Q: The target is large ribosomal subunit protein bL25 from Treponema, possibly just one domain of it: MEQFVINATTRTESGKKYAKKIRAQGKIPAVAYNEKGESFMLEIDANEFSKAWRSITKTTLIVLKIDGVENKAFIKDTEYDIKTDKSLHADFHIVSGQKKFTFVYKIRYSGTAAGVLKGGFMVKHVPEIKVKALPQDLPEFISADVSKLEIGQKFTIADFNLGDKIEVLSDPAALVVSIAPPKK

The starting design is a 69-residue minibinder: GYYDDYYEYDPYVYRFPYRDGQTLYVVLKYYDYRYFGRPYRTYEYELLIYDSNYNKIWEYKRRYREYYR

A model of the two together, with the target as the first chain:
Amino acid sequence: MEQFVINATTRTESGKKYAKKIRAQGKIPAVAYNEKGESFMLEIDANEFSKAWRSITKTTLIVLKIDGVENKAFIKDTEYDIKTDKSLHADFHIVSGQKKFTFVYKIRYSGTAAGVLKGGFMVKHVPEIKVKALPQDLPEFISADVSKLEIGQKFTIADFNLGDKIEVLSDPAALVVSIAPPKK
Amino acid sequence: GYYDDYYEYDPYVYRFPYRDGQTLYVVLKYYDYRYFGRPYRTYEYELLIYDSNYNKIWEYKRRYREYYR
């Protein structure tokens, strides 16, 4: 894992008073769950977490270093304090890389369609694509490049070229986007 | 940039006649980016210029954050 490392130590303490104490020390309480359903109560470095959290998507793998031992994980959730602009708690999902993960991506759109430049307009249809892949093969996002779509042309789920490592579960004939002619 | 969700507004496309019968296409795009567990969103606008052959010849991008109260 070459992007983000979050150092963590195991803990046995919990509660409001304890959490306040470790936050004053630049740490926050966290919990990690593995694929076996085991849970680990942790303290994590607040600055390392904040840096990762600002930069990742839901499918970005990080390295959670628990008592010096590296674990691949997703950041599942965080509790956030609006007033202080700081995370109060974090949840992680530890993954082995051996089990495929189903994920629903909100479809992004890239480029300006040729049809839109010519006076057409973009009509968005299905907003999401469901895929199954190993954690390490999940992309950070999925985009439909609309640049070459002319008026009257369409982009379907089948038009995503995601390779052999990513199994598409959505209907390949489902319409993602089309370029409609100008009104009137 | 990384984000958890977004809304992309329909682009505005403006046509400007340019010398010798050529047209410039000025495209204004707006985005609203959302972030999991953060007390803000990022608004972005892009101003893009395309030539008569639909090649992008200029772009400008600006972002700003809006914090929730």

How does it sit on the target?

A: The binder's first strand hydrogen-bonds to the target, through Tyr6 to the backbone of Ile107 to Tyr109, and through Glu8's backbone to Lys124. Binder Tyr25, Tyr50 and Tyr54 gather around target Leu117, while a loop carrying Phe36 and Arg38 reaches target Trp53. Every structure and binding effect here is a prediction, presumably reasonable but not measured.

Q: What does the loop replacement Y54F do?

A: Computed binding is about unchanged, so the starting design remains the current lead. Either ring rests against target Leu117 and Lys118, which suggests the hydroxyl adds little.

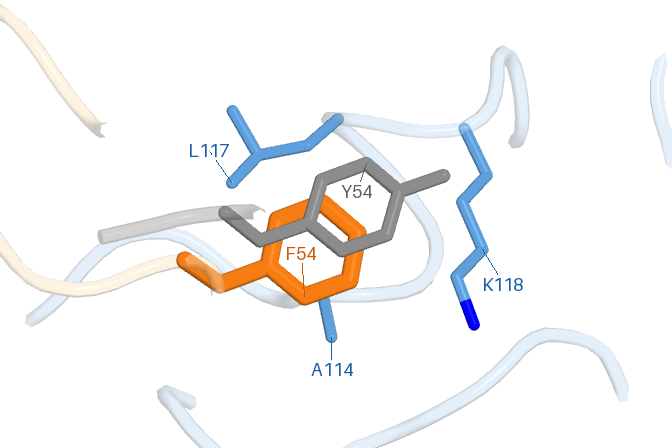
Y54F beside target Leu117 and Lys118, with the old side chain gray, the new one orange and target residues blue. In every panel, a dashed line is a polar contact in that particular model; the discussion ignores those that don't recur across predictions.

Q: And Y54F together with P11I, in the first strand?

A: This mutant is predicted to bind better and becomes the current lead. Binder Pro11 only grazes target Val116, whereas Ile11 nestles against it. The binder also repositions, bringing its Tyr7 against target Ile107 and Arg108, and its Asp5 into a salt bridge with target Lys58. Since Y54F alone is neutral, the likely contributor is isoleucine, which suits both a strand and a nonpolar neighbor.

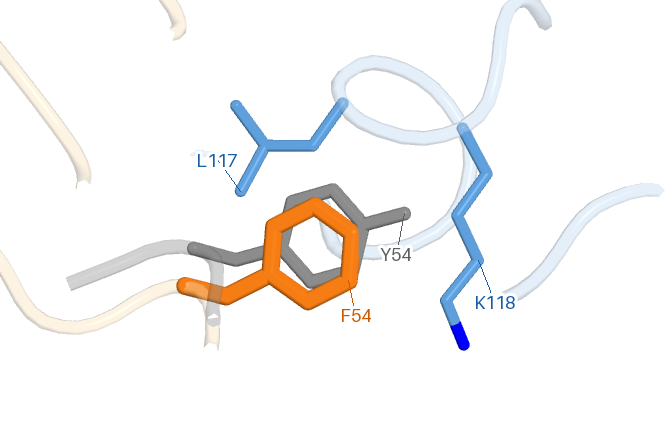
Y54F with target Leu117 and Lys118.

Q: How does Y9L, in the same strand, fare?

A: It ranks about the same and is not kept. Like Tyr9, binder Leu9 contacts target Tyr109 and forms a backbone hydrogen bond to Lys124. It loses target Met122, but binder Ile11 trades Val116 for that residue, perhaps compensating.

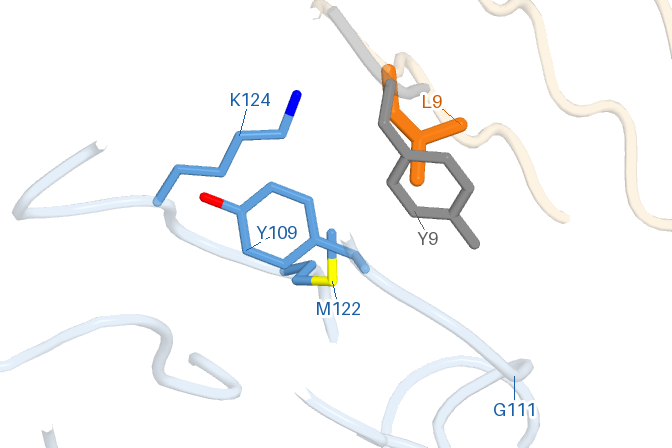
Y9L among target Tyr109, Met122 and Lys124.

Q: What about K29A in the second strand with F36I in the following loop?

A: The pair is expected to hurt and is dropped. Binder Ala29 cannot make lysine's hydrogen bonds to target Thr112 and the Gly111 backbone. Binder Phe36 lies against target Trp53, Ile56, Lys58 and Ile75, while Ile36 merely brushes Trp53, and the binder settles differently. Either loss could be responsible.

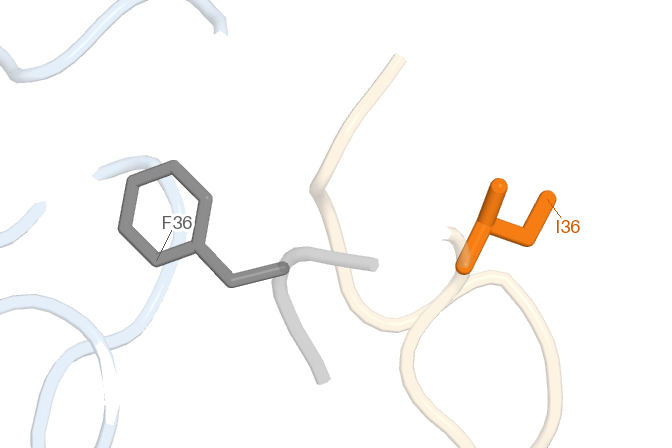
F36I, with the old binder laid onto the new pose and no target residue near enough to draw.

Q: What happens with Y6D and Y9K, both in the first strand?

A: Computed binding drops sharply, so neither is kept. In the current lead, Tyr6 only skims target Lys106, but Tyr9 sits against target Tyr109 and Met122. With both rings replaced by charged groups, the binder cannot be placed reliably, leaving no new contacts to interpret.

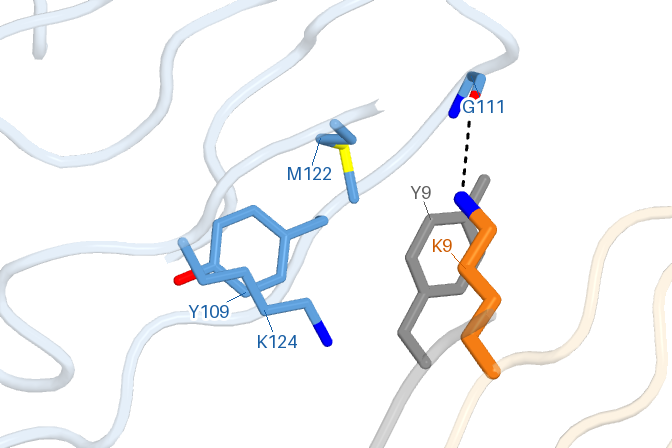
Y9K with target Tyr109, Met122 and Lys124.

Q: And G37P, in the loop after the second strand?

A: It is expected to help, and this mutant becomes the current lead. Binder Gly37 has no lasting contact, whereas Pro37 fits against target Trp53, Ile56, Thr57 and Ile75. Its ring plausibly fills this largely nonpolar patch while stiffening the loop. Nearby, binder Phe36 leaves target Trp53 but gains a backbone hydrogen bond with Lys58, and binder Tyr35 moves from target Arg108 to Phe141.

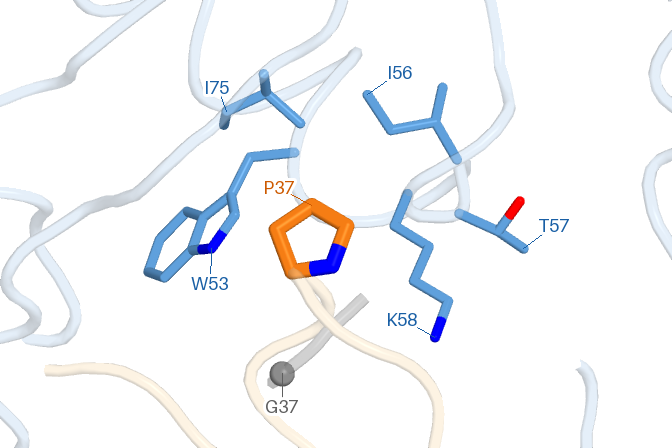
G37P near target Trp53, Ile56, Thr57 and Ile75, with the old binder laid onto the new pose.

Q: What does Y35R do in that loop?

A: The mutant ranks worse, so tyrosine stays. The aromatic contact with target Phe141 disappears, and binder Arg35 lies against target Thr57 and Arg108, where the positive charges probably repel.

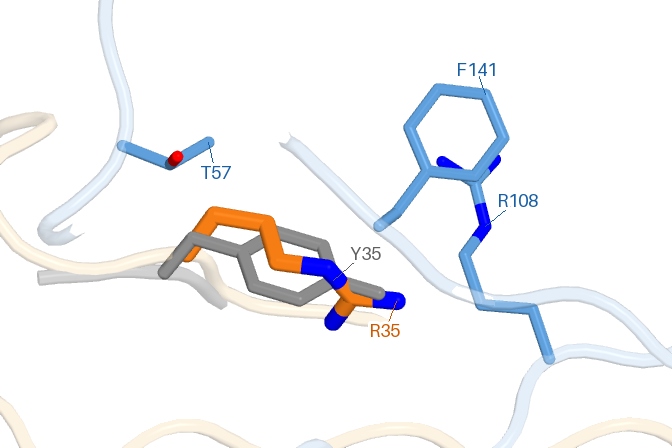
Y35R with target Thr57, Arg108 and Phe141.

Q: How about D5N in the opening loop with Y50F in the third strand?

A: Predicted binding goes down, and the current lead stands. Binder Asp5's salt bridge to target Lys58 gives way to a contact between neutral Asn5 and target Lys106. Binder Phe50 still touches target Thr112 and Leu117 but lacks tyrosine's hydrogen bond to Thr112. This mutant alone cannot separate those losses.

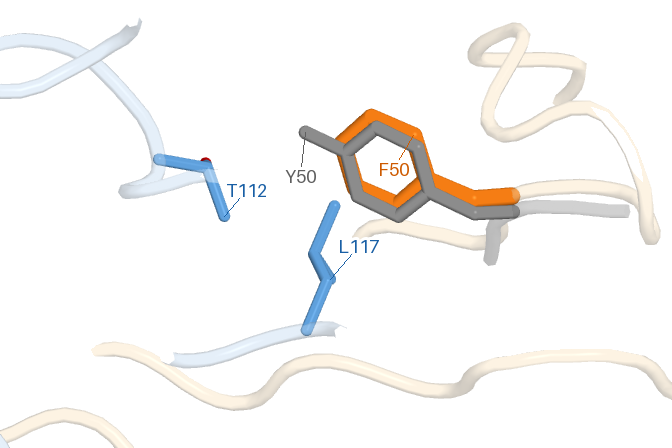
Y50F beside target Thr112 and Leu117.

Q: Suppose Y50F comes with Y35E instead?

A: That pair is also predicted to bind worse and is set aside. Binder Glu35 forms a salt bridge with target Arg108 but gives up Phe141, and binder Phe50 again lacks the hydrogen bond. Both charges at position 35 forfeit the aromatic contact, a possible shared cause, though Y50F clouds the comparison.

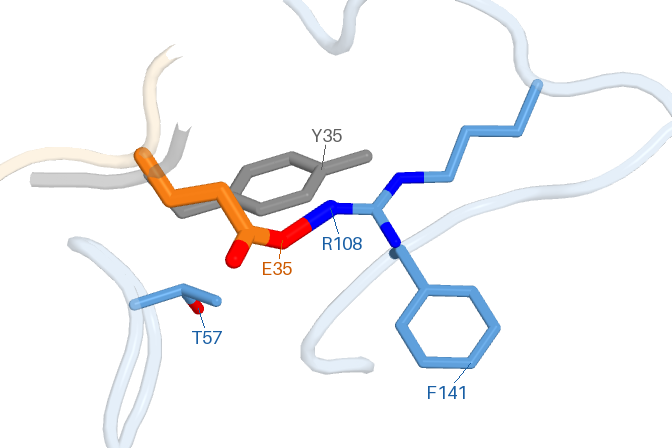
Y35E with target Thr57, Arg108 and Phe141.

Q: What does Y9K do by itself?

A: It ranks far worse and is discarded. Binder Tyr9 contacts target Tyr109, Met122 and Lys124, but with lysine no dependable arrangement emerges, even with binder Tyr6 intact. Since leucine is tolerated, the position seems to need hydrophobic bulk, though not necessarily a ring.

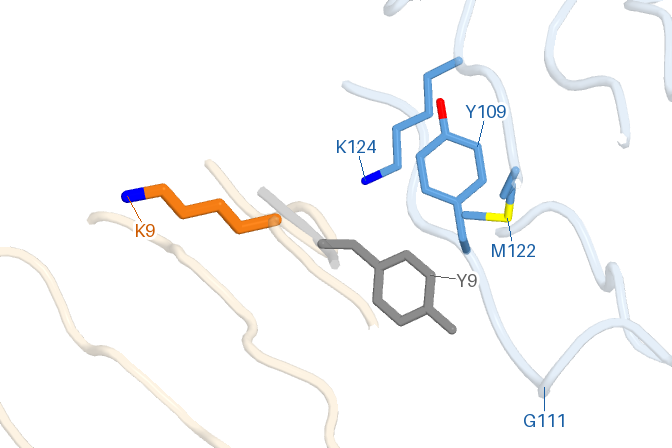
Y9K among target Tyr109, Gly111, Met122 and Lys124.

Q: What about combining D10A in the first strand, Y50F, and R62E in the fourth?

A: Computed binding goes up, and all three enter the current lead. Binder Asp10 only brushes target Lys124, Ala10 has no persistent contact, and position 62 has none before or after. Binder Phe50 stays against target Thr112 and Leu117 without the hydrogen bond, while binder Arg38 gains contact with target Ser55. These contacts do not clearly explain the gain, and no single replacement can take credit.

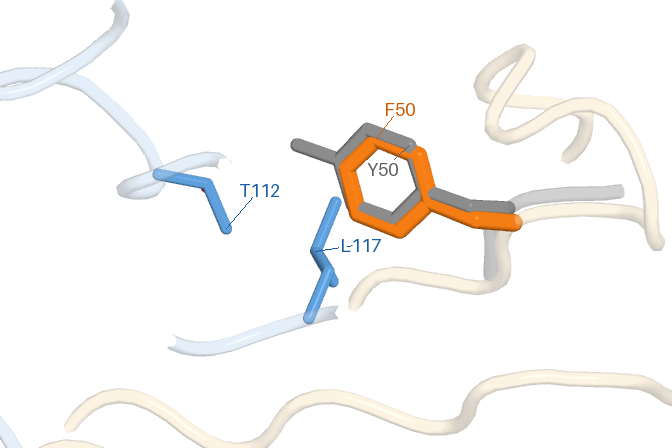
Y50F with target Thr112 and Leu117.

Q: How do E8D in the first strand and the loop replacements P37S and F54Y fare together?

A: They are expected to hurt a great deal, and none is kept. Binder Asp8 forms a salt bridge with target Lys124, which Glu8 hardly reaches, and binder Tyr54 keeps phenylalanine's contacts. Binder Ser37 adds a hydrogen bond to target Trp53 but loses proline's contacts with Ile56, Thr57 and Ile75. Binder Asp5 also loses its salt bridge. Lost packing at position 37 is a plausible cause, though it is not isolated here.

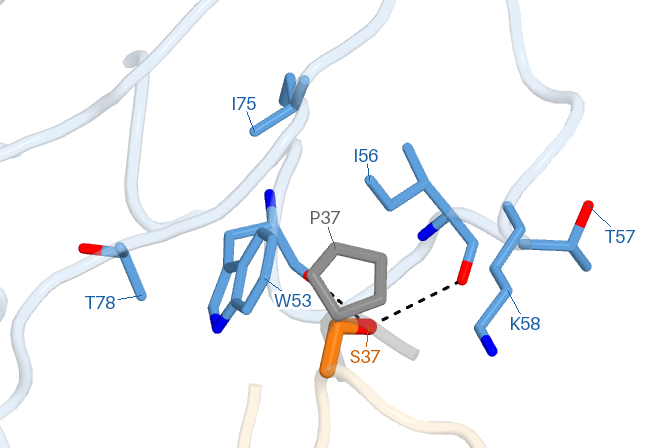
P37S among target Trp53, Ile56, Thr57 and Ile75.

Q: And E59S, in the fourth strand?

A: This mutant ranks better and becomes the current lead. Neither glutamate nor serine engages the target consistently, so the contacts leave the result unexplained.

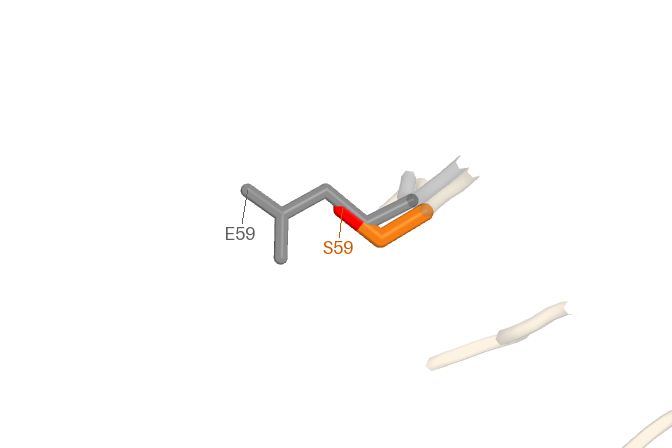
E59S, with no target residue close enough to draw.

Q: What does Y7F do in the first strand?

A: It is predicted to bind worse, so binder Tyr7 stays. Phenylalanine still meets target Arg108 and Tyr109, but loses Ile107 and the hydrogen bond to Tyr109's backbone. Binder Gly1 and Tyr2 also lose hydrogen bonds to target Thr78 and Asp77. The hydroxyl may hold the ring in position.

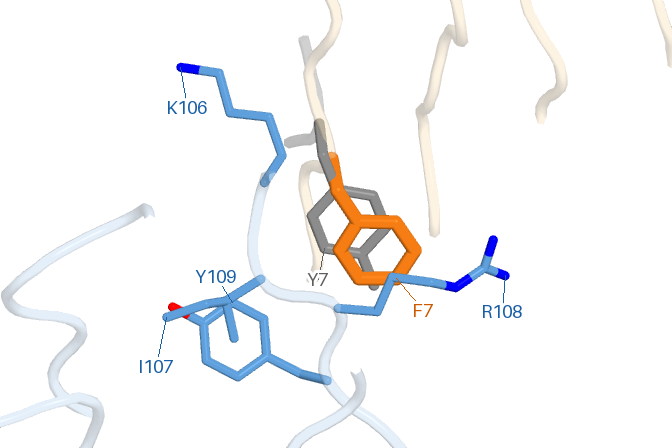
Y7F beside target Ile107, Arg108 and Tyr109.

Q: What about R69K, at the binder's C-terminus?

A: Computed binding goes down, and arginine is retained. Both side chains are positive and only graze target Ile82, so local contacts offer no explanation. Elsewhere, binder Tyr2 loses its hydrogen bond to target Asp77, and binder Asp5 gains contact with target Lys106.

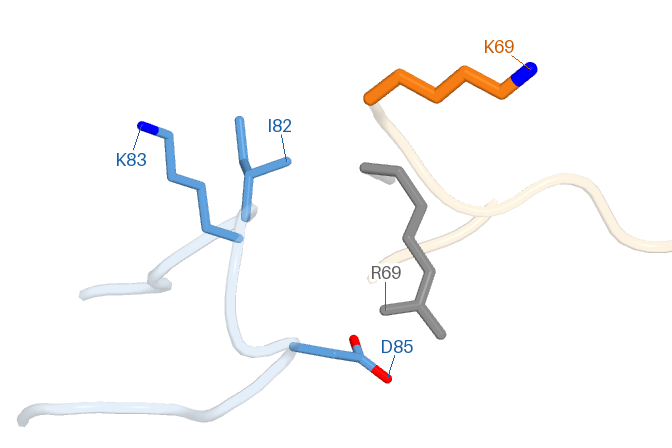
R69K near target Ile82, Lys83 and Asp85.

Q: Which design is best overall?

A: The one carrying D10A, P11I, G37P, Y50F, F54 from Y54F, E59S and R62E. It is predicted to bind far better than the start, with a confidently modelled interface.

Its sequence is: GYYDDYYEYAIYVYRFPYRDGQTLYVVLKYYDYRYFPRPYRTYEYELLIFDSNFNKIWSYKERYREYYR

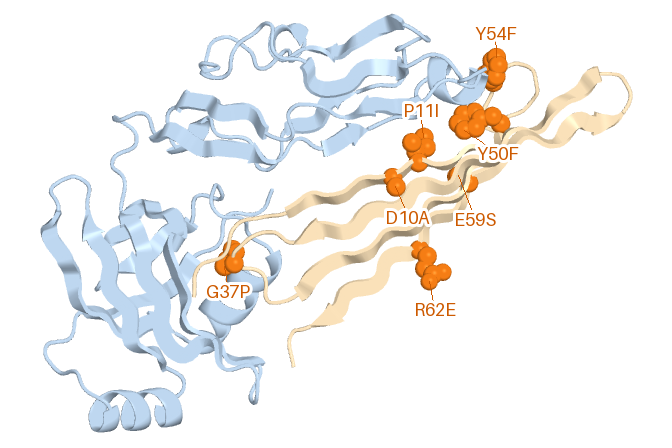
The whole final complex, with the target pale blue, the binder pale orange and side chains that differ from the start as orange spheres.

Q: What does this target want from a binder?

A: The predictions favor a first strand with a hydrophobic face. That means tyrosine at binder position 7 to hydrogen-bond with target Tyr109's backbone, tyrosine or leucine at 9 against that same residue, and isoleucine at 11 against target Val116 and Met122. In the binder's loop, they favor Pro37 on the patch around target Trp53, with aromatic residues at 35 and probably 36.

Rings at binder positions 50 and 54 cover target Leu117, and the best design has no hydroxyl on either. Binder Asp5, paired with target Lys58, and binder Lys29, bonded to target Gly111 and Thr112, look worth keeping, though neither is changed alone.

The predictions disfavor lysine at 9, phenylalanine at 7, lysine at 69, and arginine or possibly glutamate at 35. A new salt bridge is no assurance of better computed binding when packing is lost with it, and positions away from the interface, such as 59, can still matter.